# Swapping Residues in a Nanobody Against a Cyanobium Pilus Chaperone

The target is a putative Gram-negative pili assembly chaperone from unclassified Cyanobium.

Target sequence, numbered from its first residue: MGSERPCVSLCSESLLGSLCREADRLWQRCRSLAGALERCMDPHLRARLSAELADLQRRRGELERLARAWHRRGGLDPLLLAFLAEISSRSIGRGVGEAL

Starting nanobody, the first reference, also numbered straight through: QVQLVESGGGLVQAGGSLRLSCAASGNILKPKAVGWYRQTPGSQRELVATIFYYTGSTAGNTNYVDSVKGRFTISGDNAKNTVYLQMSSLKPEDTAVYYCNLVQLDTSRDRLYDYWGQGTQVTVSS

Folding the sequences together gives this model.
């Protein structure tokens, strides 16, 4: 059959796999926060949501920069690193609908 | 379980064109990324082009390495679960075995999957 090379295997237990999953959860949470901000009228709640969103966006930036730095260094699976970078940099759509 | 089958390789003269296909069968998920790698004997595989799909999107985001930029185009047909690499202005240094690689994230189960094809030979004569 075809060559099957496990990078993170069929289970997501490697570091790169874990980071990709984290990046996806961060993106989902950021979209949810952005949507909540679009609907929220309370200035105090808006401030708290904005602060949380900023923290999560900072973490996403860290993951993207890590993926690109590891890509330049070489030695790790480039497609997985590109995948991590893409998920980490994916637009959150400013809360206008879930599909953006 | 996903299987990938590459096709479209062959012998071509320098300056010529080939189109590689990577047909995927099985449970295809998003977000996903498909990459074309190439490998010459004695060297590590080199990623040359990627296409990335987000959940809910039919348009893919593409990237290329500098040595093939402007000459290779990666594209996809989601209805057929197939990704293509259109190679133009081929050079002898493009001679390699080309491999298709799929990574996909199952967001409902929080799992990442990685699959490879068997490869297809591309030979560019001078």

The structures are modelled, and every effect on binding is a computed judgement drawn from how a structure prediction model rates the interface; nothing here is measured.

## 1. G35T + F52R + D114N

Three binder residues change at once. In CDR1, G35 only grazes the target's L79. In CDR2, F52 packs against the target's F83 and E86. In CDR3, D114 sits near the target's D77, a like charge. The swaps bring in a small polar residue, a positive charge and a neutral amide.

By the model, this design is far less likely to bind, so the starting nanobody remains the reference. No trustworthy placement emerges, leaving no new contacts to read. Arginine may be a poor stand-in for an aromatic ring against F83, but the three swaps cannot be separated.

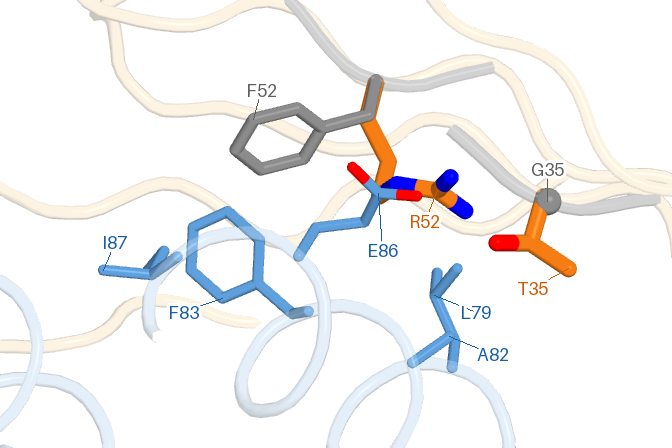
Close-up of F52R and G35T laid onto the earlier design's pose, with old side chains gray, new ones orange and the target's L79, A82, F83, E86 and I87 blue. Throughout, dashed lines are the polar contacts of just the one model drawn; the discussion ignores those that don't recur across predictions.

## 2. V103F + R111S + Y115G

All three swaps fall in CDR3. V103 packs on the target's L79, L80 and F83. R111 lies loosely beside the target's R21, and Y115 has no lasting contact with the target.

The model rates this design far less likely to bind, and the reference stands. The binder shifts: F103 reaches C20, L80 and F83 but leaves L79, while S111 merely brushes E13. Elsewhere, D110 loses its salt bridge with R25, Y37 its packing on P78, and L112 its packing on F83; L105 gains C20. Phenylalanine is bulkier than valine and may force the shift, though it does not act alone.

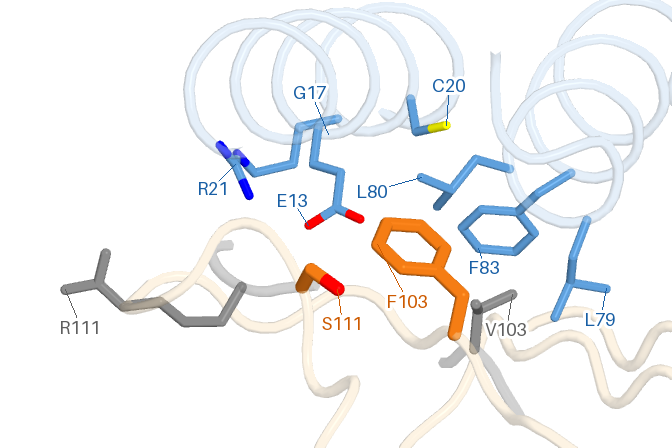
Close-up of V103F and R111S beside the target's E13, G17, C20, R21, L79, L80 and F83.

## 3. P31R + V103L

P31, in CDR1, packs on the target's F83. V103 is again the CDR3 residue resting on L79, L80 and F83. One swap adds a long, positively charged side chain; the other slightly enlarges a greasy one.

This design is more likely to bind, by the model, and becomes the new reference, carrying R31 and L103. R31 forms a salt bridge with the target's D24, L103 keeps all three of its predecessor's partners, and the binder's Y54 now also packs on I87. The pairing of opposite charges at D24 is a likely contributor, but the two swaps share the credit.

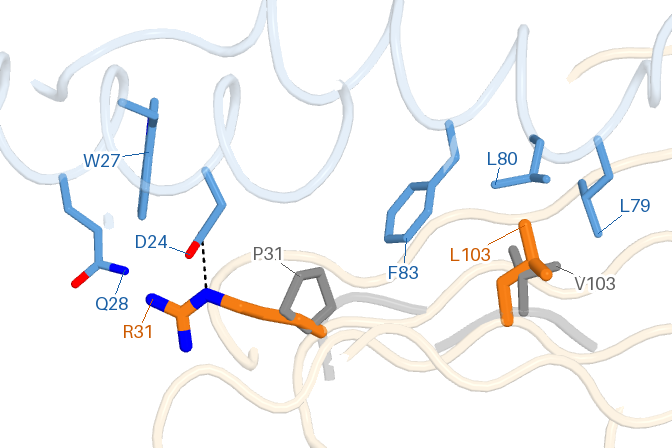
Close-up of P31R and V103L with the target's D24, W27, Q28, L79, L80 and F83.

## 4. D114Q

Only one residue changes. In the reference, D114 packs on the target's C11 while its negative charge sits close to that of D77. Glutamine is a little longer and carries no charge.

The model sees this design as about equally likely to bind, so the reference is kept. Q114 makes a hydrogen bond to D77 and a backbone-to-backbone one with S9. The packing on C11 goes, however, and the binder's A33 lets go of L79. Relief from the like charges may simply be offset by those losses.

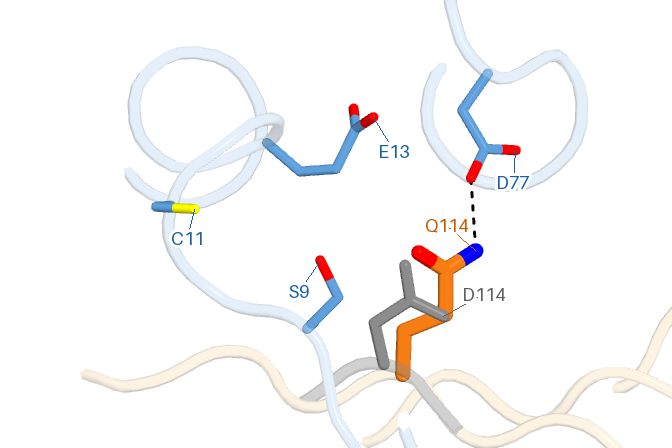
Close-up of D114Q with the target's S9, C11, E13 and D77.

## 5. Y54M + D114H

Y54, in CDR2, has a hydrogen bond to the target's D24 and packs on W27, F83, I87 and R90. D114 is as before, against C11 and near D77. Methionine is flexible and greasy; histidine is a polar ring.

Binding becomes less likely, by the model, and the reference does not change. M54 still packs on F83, I87 and R90 but has lost W27 and the bond to D24. H114 only skims C7, S9 and D77, and A33 again leaves L79. Methionine has no hydroxyl with which to replace tyrosine's hydrogen bond, a plausible part of the decline.

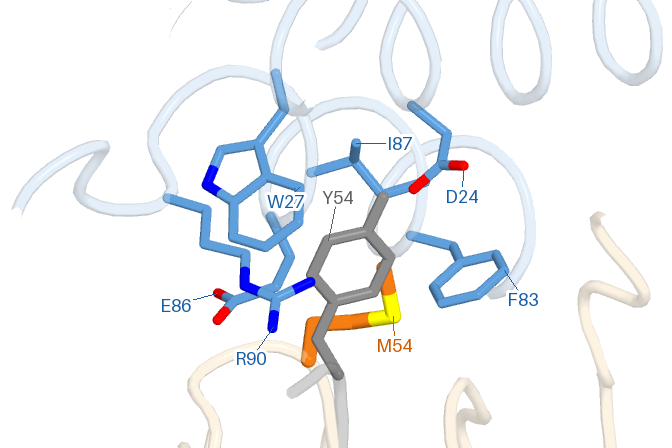
Close-up of Y54M with the target's D24, W27, F83, E86, I87 and R90.

## 6. L105N + T107N

Here two CDR3 residues both become asparagine. L105 packs on the target's R21, D24 and F83, while T107 lightly touches D24 and Q28.

The design is much less likely to bind, as the model sees it, and the reference carries on. The prediction settles on no reliable pose, so the new contacts are unknown. Asparagine is polar where leucine is greasy, which probably suits F83 poorly; the share owed to T107N cannot be told.

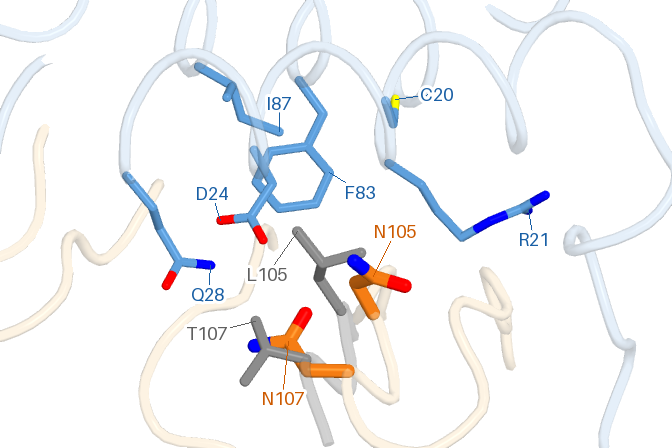
Close-up of L105N and T107N laid onto the earlier design's pose, with the target's C20, R21, D24, Q28, F83 and I87.

## 7. Y54M + N101D + Y113N

Y54M returns, now with two CDR3 swaps. Y54 bonds to the target's D24 and packs on W27, F83, I87 and R90. N101 packs on L79, and Y113 comes only loosely near V8.

By the model's estimate, binding is far less likely, and the reference is retained. With no dependable pose, the contacts offer no explanation. One possibility is that D101 puts a negative charge where N101 had rested on greasy L79, but any of the three swaps could be at fault.

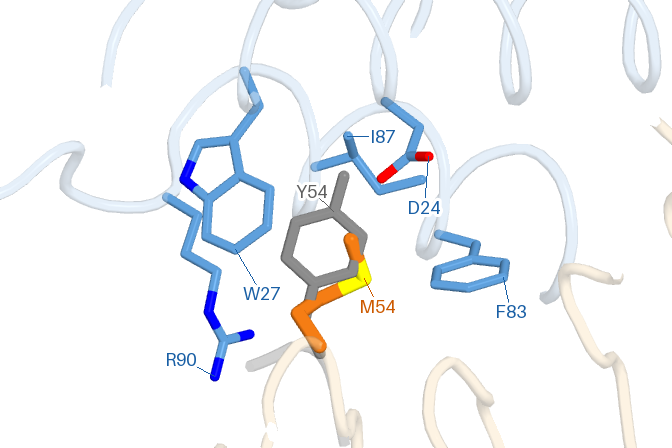
Close-up of Y54M with the target's D24, W27, F83, I87 and R90.

## 8. Y54R + D110A

Y54 has the same contacts as before, including the target's positively charged R90. D110, in CDR3, forms salt bridges with the target's R21 and R25, and its backbone hydrogen-bonds to R21. One swap adds a positive charge; the other removes a negative one.

The model makes this design far less likely to bind, and the reference holds. It finds no convincing pose. Alanine has no charge to offer R21 and R25, which probably matters, though Y54R changes at the same time.

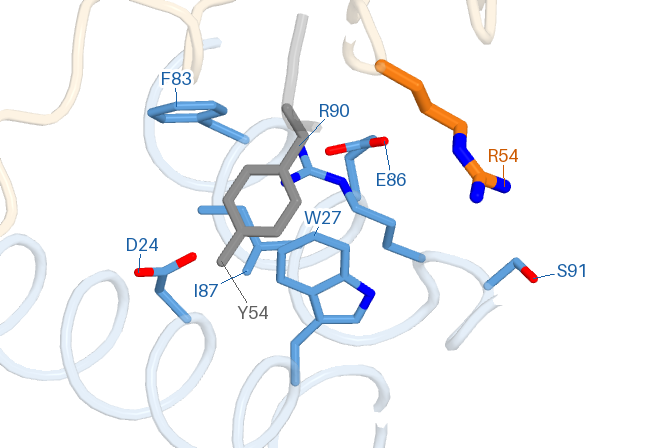
Close-up of Y54R with the target's D24, W27, F83, E86, I87, R90 and S91.

## 9. A33W + L112M + D114A

A33, in CDR1, packs on the target's L79 and F83. L112, in CDR3, packs on C11, C20, L80 and F83. D114 lies against C11 and close to D77. The smallest of these becomes the largest side chain available, one greasy residue replaces another, and a charge disappears.

Much less likely to bind is the model's verdict, and the reference remains in place. Again the binder has no settled position. Tryptophan may be too big for the space alanine occupies, but the trio cannot be untangled.

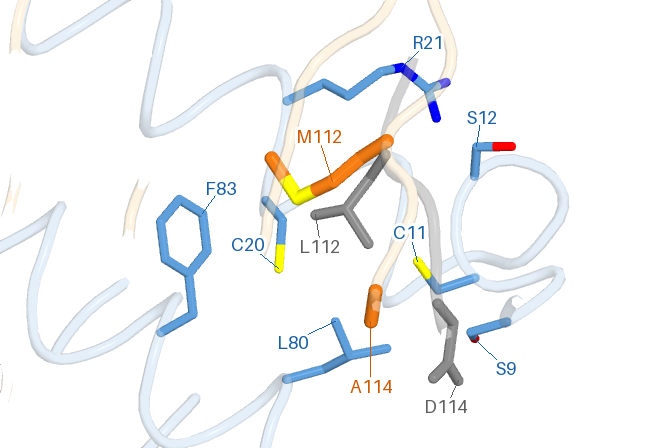
Close-up of L112M and D114A with the target's S9, C11, S12, C20, R21, L80 and F83.

## 10. G35N

This design changes G35 alone. The glycine, in CDR1, just meets the target's L79. Asparagine adds a polar side chain where there was none.

That single swap leaves the design far less likely to bind, by the model, and the reference is unchanged. The pose is lost, so no contact explains the result directly. There may be no room for a side chain here; G35T, in the first design, would have met the same limit.

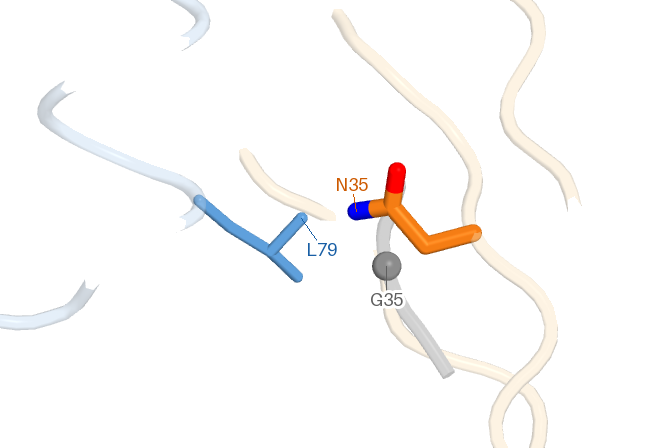
Close-up of G35N with the target's L79.

## 11. L103F + R111F

L103, carried in the reference, packs on the target's L79, L80 and F83. R111 only lightly meets S12 and R21. Both become phenylalanine.

According to the model, this design is far less likely to bind, and the reference survives. No firm pose appears. As with V103F, an aromatic ring at 103 may be too bulky for its place among L79, L80 and F83, although R111F confuses the comparison.

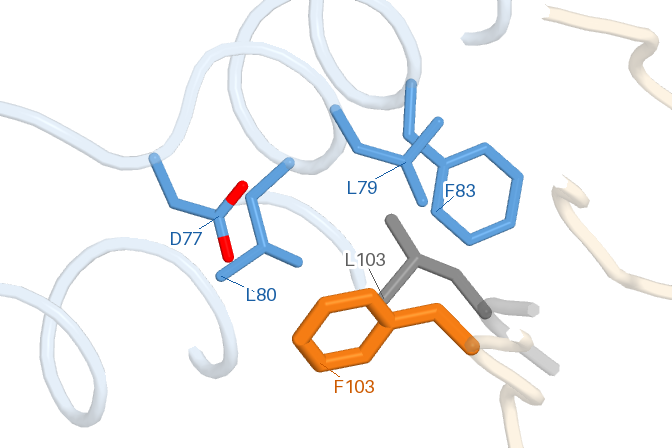
Close-up of L103F with the target's D77, L79, L80 and F83.

## 12. L105I

L105 packs on the target's R21, D24 and F83. Isoleucine has the same number of atoms and is just as greasy, but it is branched differently.

This design is more likely to bind, in the model's judgement, and becomes the reference, now with I105. The new residue packs on C20, D24 and F83, giving up R21, and the binder's R31 adds a hydrogen bond to Q28. As the only change, L105I earns the credit. Its shape may suit the site better, though so small a change in contacts does not fully explain the gain.

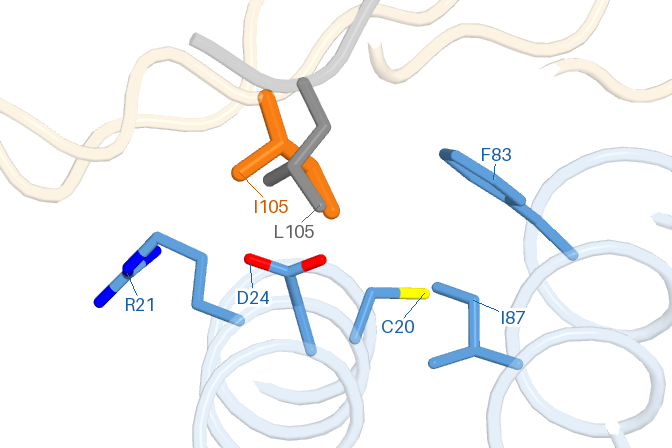
Close-up of L105I with the target's C20, R21, D24, F83 and I87.

## 13. T107Y + D114Q

T107 brushes the target's D24 and Q28, and D114 sits near the like charge of D77. Tyrosine brings a large ring with a hydroxyl; glutamine is the neutral swap already seen at 114.

The model finds binding far less likely, and the reference stays. Yet Y107 packs on and hydrogen-bonds to both D24 and Q28, Q114 bonds to D77, and L112 gains a backbone-to-backbone bond with S12 as the binder shifts. These contacts do not explain the result. D114Q alone made little difference on an earlier reference, so suspicion falls on T107Y.

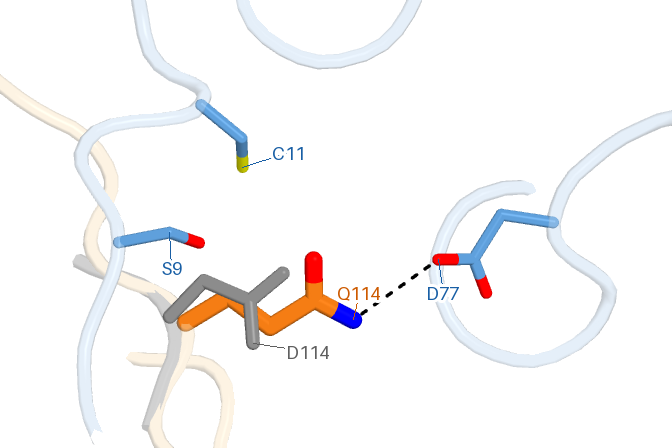
Close-up of D114Q, with the old binder laid onto the new pose, and the target's S9, C11 and D77.

## 14. R31P + Y54D + N101Q

R31 has a salt bridge with the target's D24 and a hydrogen bond to Q28. Y54 packs on W27, F83, E86, I87 and R90 and bonds to the backbone of I87. N101 packs on L79. The swaps return proline to 31, put a short acid at 54 and lengthen the amide at 101.

By the model, this design is more likely to bind, and it becomes the reference with P31, D54 and Q101. The binder shifts. P31 has no steady contact, but K32 now forms a salt bridge with D24 and packs on F83. D54 hydrogen-bonds to R90 through its backbone, Q101 adds a bond to D77 while staying on L79, and I105 regains R21. In exchange, A33 loses F83, and Y37 loses its bond to D77 and its packing on L79. K32 probably makes up for the missing R31 charge; no single swap can claim the gain.

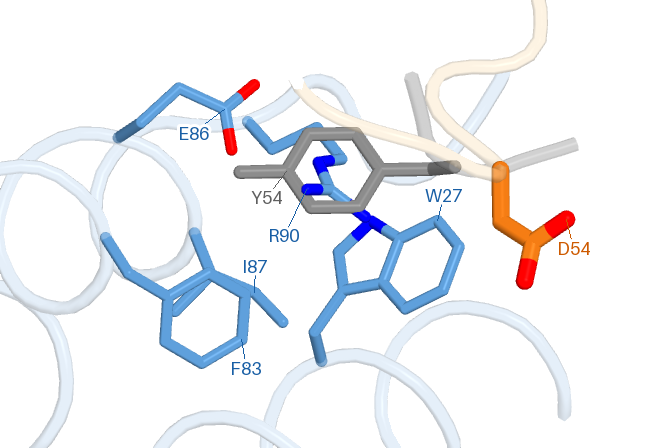
Close-up of Y54D with the target's W27, F83, E86, I87 and R90.

## 15. D114N

D114 now hydrogen-bonds to the target's S9 while remaining near D77. Asparagine is almost the same size, without the charge.

The model calls this design about as likely to bind as the reference, which is kept. N114 bonds to D77 instead of S9. One polar contact replaces another, which may be why so little changes.

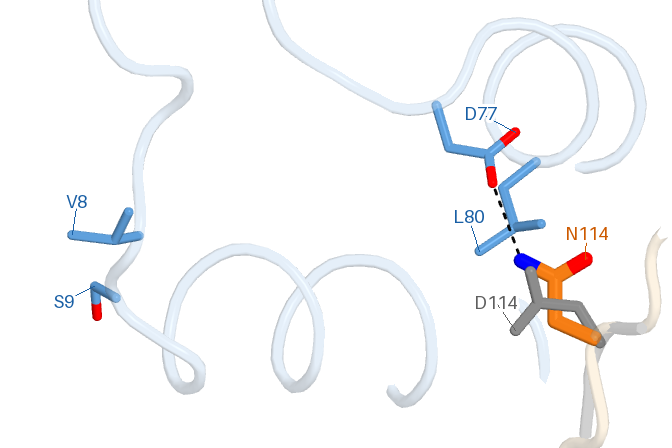
Close-up of D114N with the target's V8, S9, D77 and L80.

## 16. A33W + Y53E + D54Q

A33 packs on the target's L79. Y53, in CDR2, barely meets R90, and D54 bonds to R90 through its backbone. The swaps bring a very large ring, an acid and a neutral amide.

Binding is far less likely, the model predicts, and the reference is kept. No stable arrangement is found. Tryptophan's bulk at 33 is again a reasonable suspect, but not an isolated one.

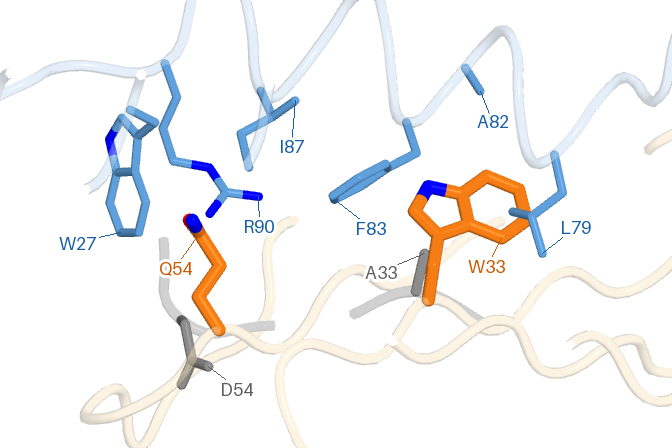
Close-up of A33W and D54Q laid onto the earlier design's pose, with the target's W27, L79, A82, F83, I87 and R90.

## 17. R111E

R111 packs on the target's C11. Glutamate reverses its charge.

To the model, this design is about as likely to bind, so the reference does not move. E111 packs on V8 instead, the pose shifts, and D54 gains W27 but drops its backbone bond to R90. The gains and losses may roughly cancel.

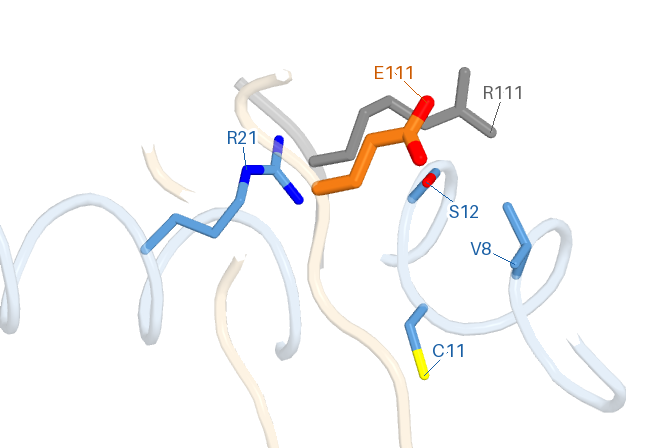
Close-up of R111E with the target's V8, C11, S12 and R21.

## The best design

The best design overall is the one from R31P + Y54D + N101Q. It differs from the start by Y54D, N101Q, V103L and L105I, and the model considers it far more likely to bind than the starting nanobody.

Final sequence: QVQLVESGGGLVQAGGSLRLSCAASGNILKPKAVGWYRQTPGSQRELVATIFYDTGSTAGNTNYVDSVKGRFTISGDNAKNTVYLQMSSLKPEDTAVYYCQLLQIDTSRDRLYDYWGQGTQVTVSS

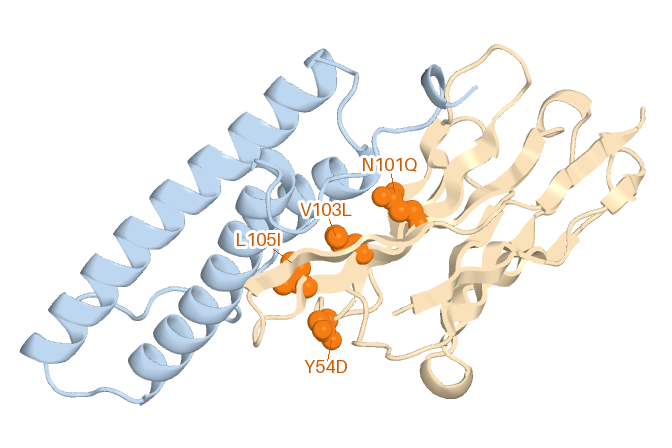
The whole final complex, target pale blue and binder pale orange, with the side chains that differ from the start as orange spheres.

## What this target wants from a binder

The predictions favor a greasy CDR3 core against the target's L80 and F83. Position 105 gives the clearest lesson: isoleucine beats leucine on its own. At 103, leucine appears in a design that improves, while phenylalanine appears in two that fall far behind, always with other swaps. F52 adds an aromatic contact on F83 that looks worth keeping.

Around this core, charges should complement the target. D24 favors a positive partner, supplied by R31 and later by K32. R21 and R25 favor the acid at D110, though its loss was tried only alongside Y54R. Q101 suits the spot between L79 and D77, where an added acid looks risky.

Space is tight in CDR1. Glycine at 35 is best left alone, since G35N by itself is heavily penalized, and the small A33 looks safer than tryptophan. T107 is also best kept, as even a well-connected tyrosine coincides with a steep drop.

Some positions are forgiving. D114 accepts glutamine or asparagine with little change, and R111 accepts glutamate. Position 54 remains uncertain: aspartate belongs to the best design, but no swap there was tested alone. The broader lesson is that extra contacts do not guarantee a better prediction; fit and matching charge seem to count for more.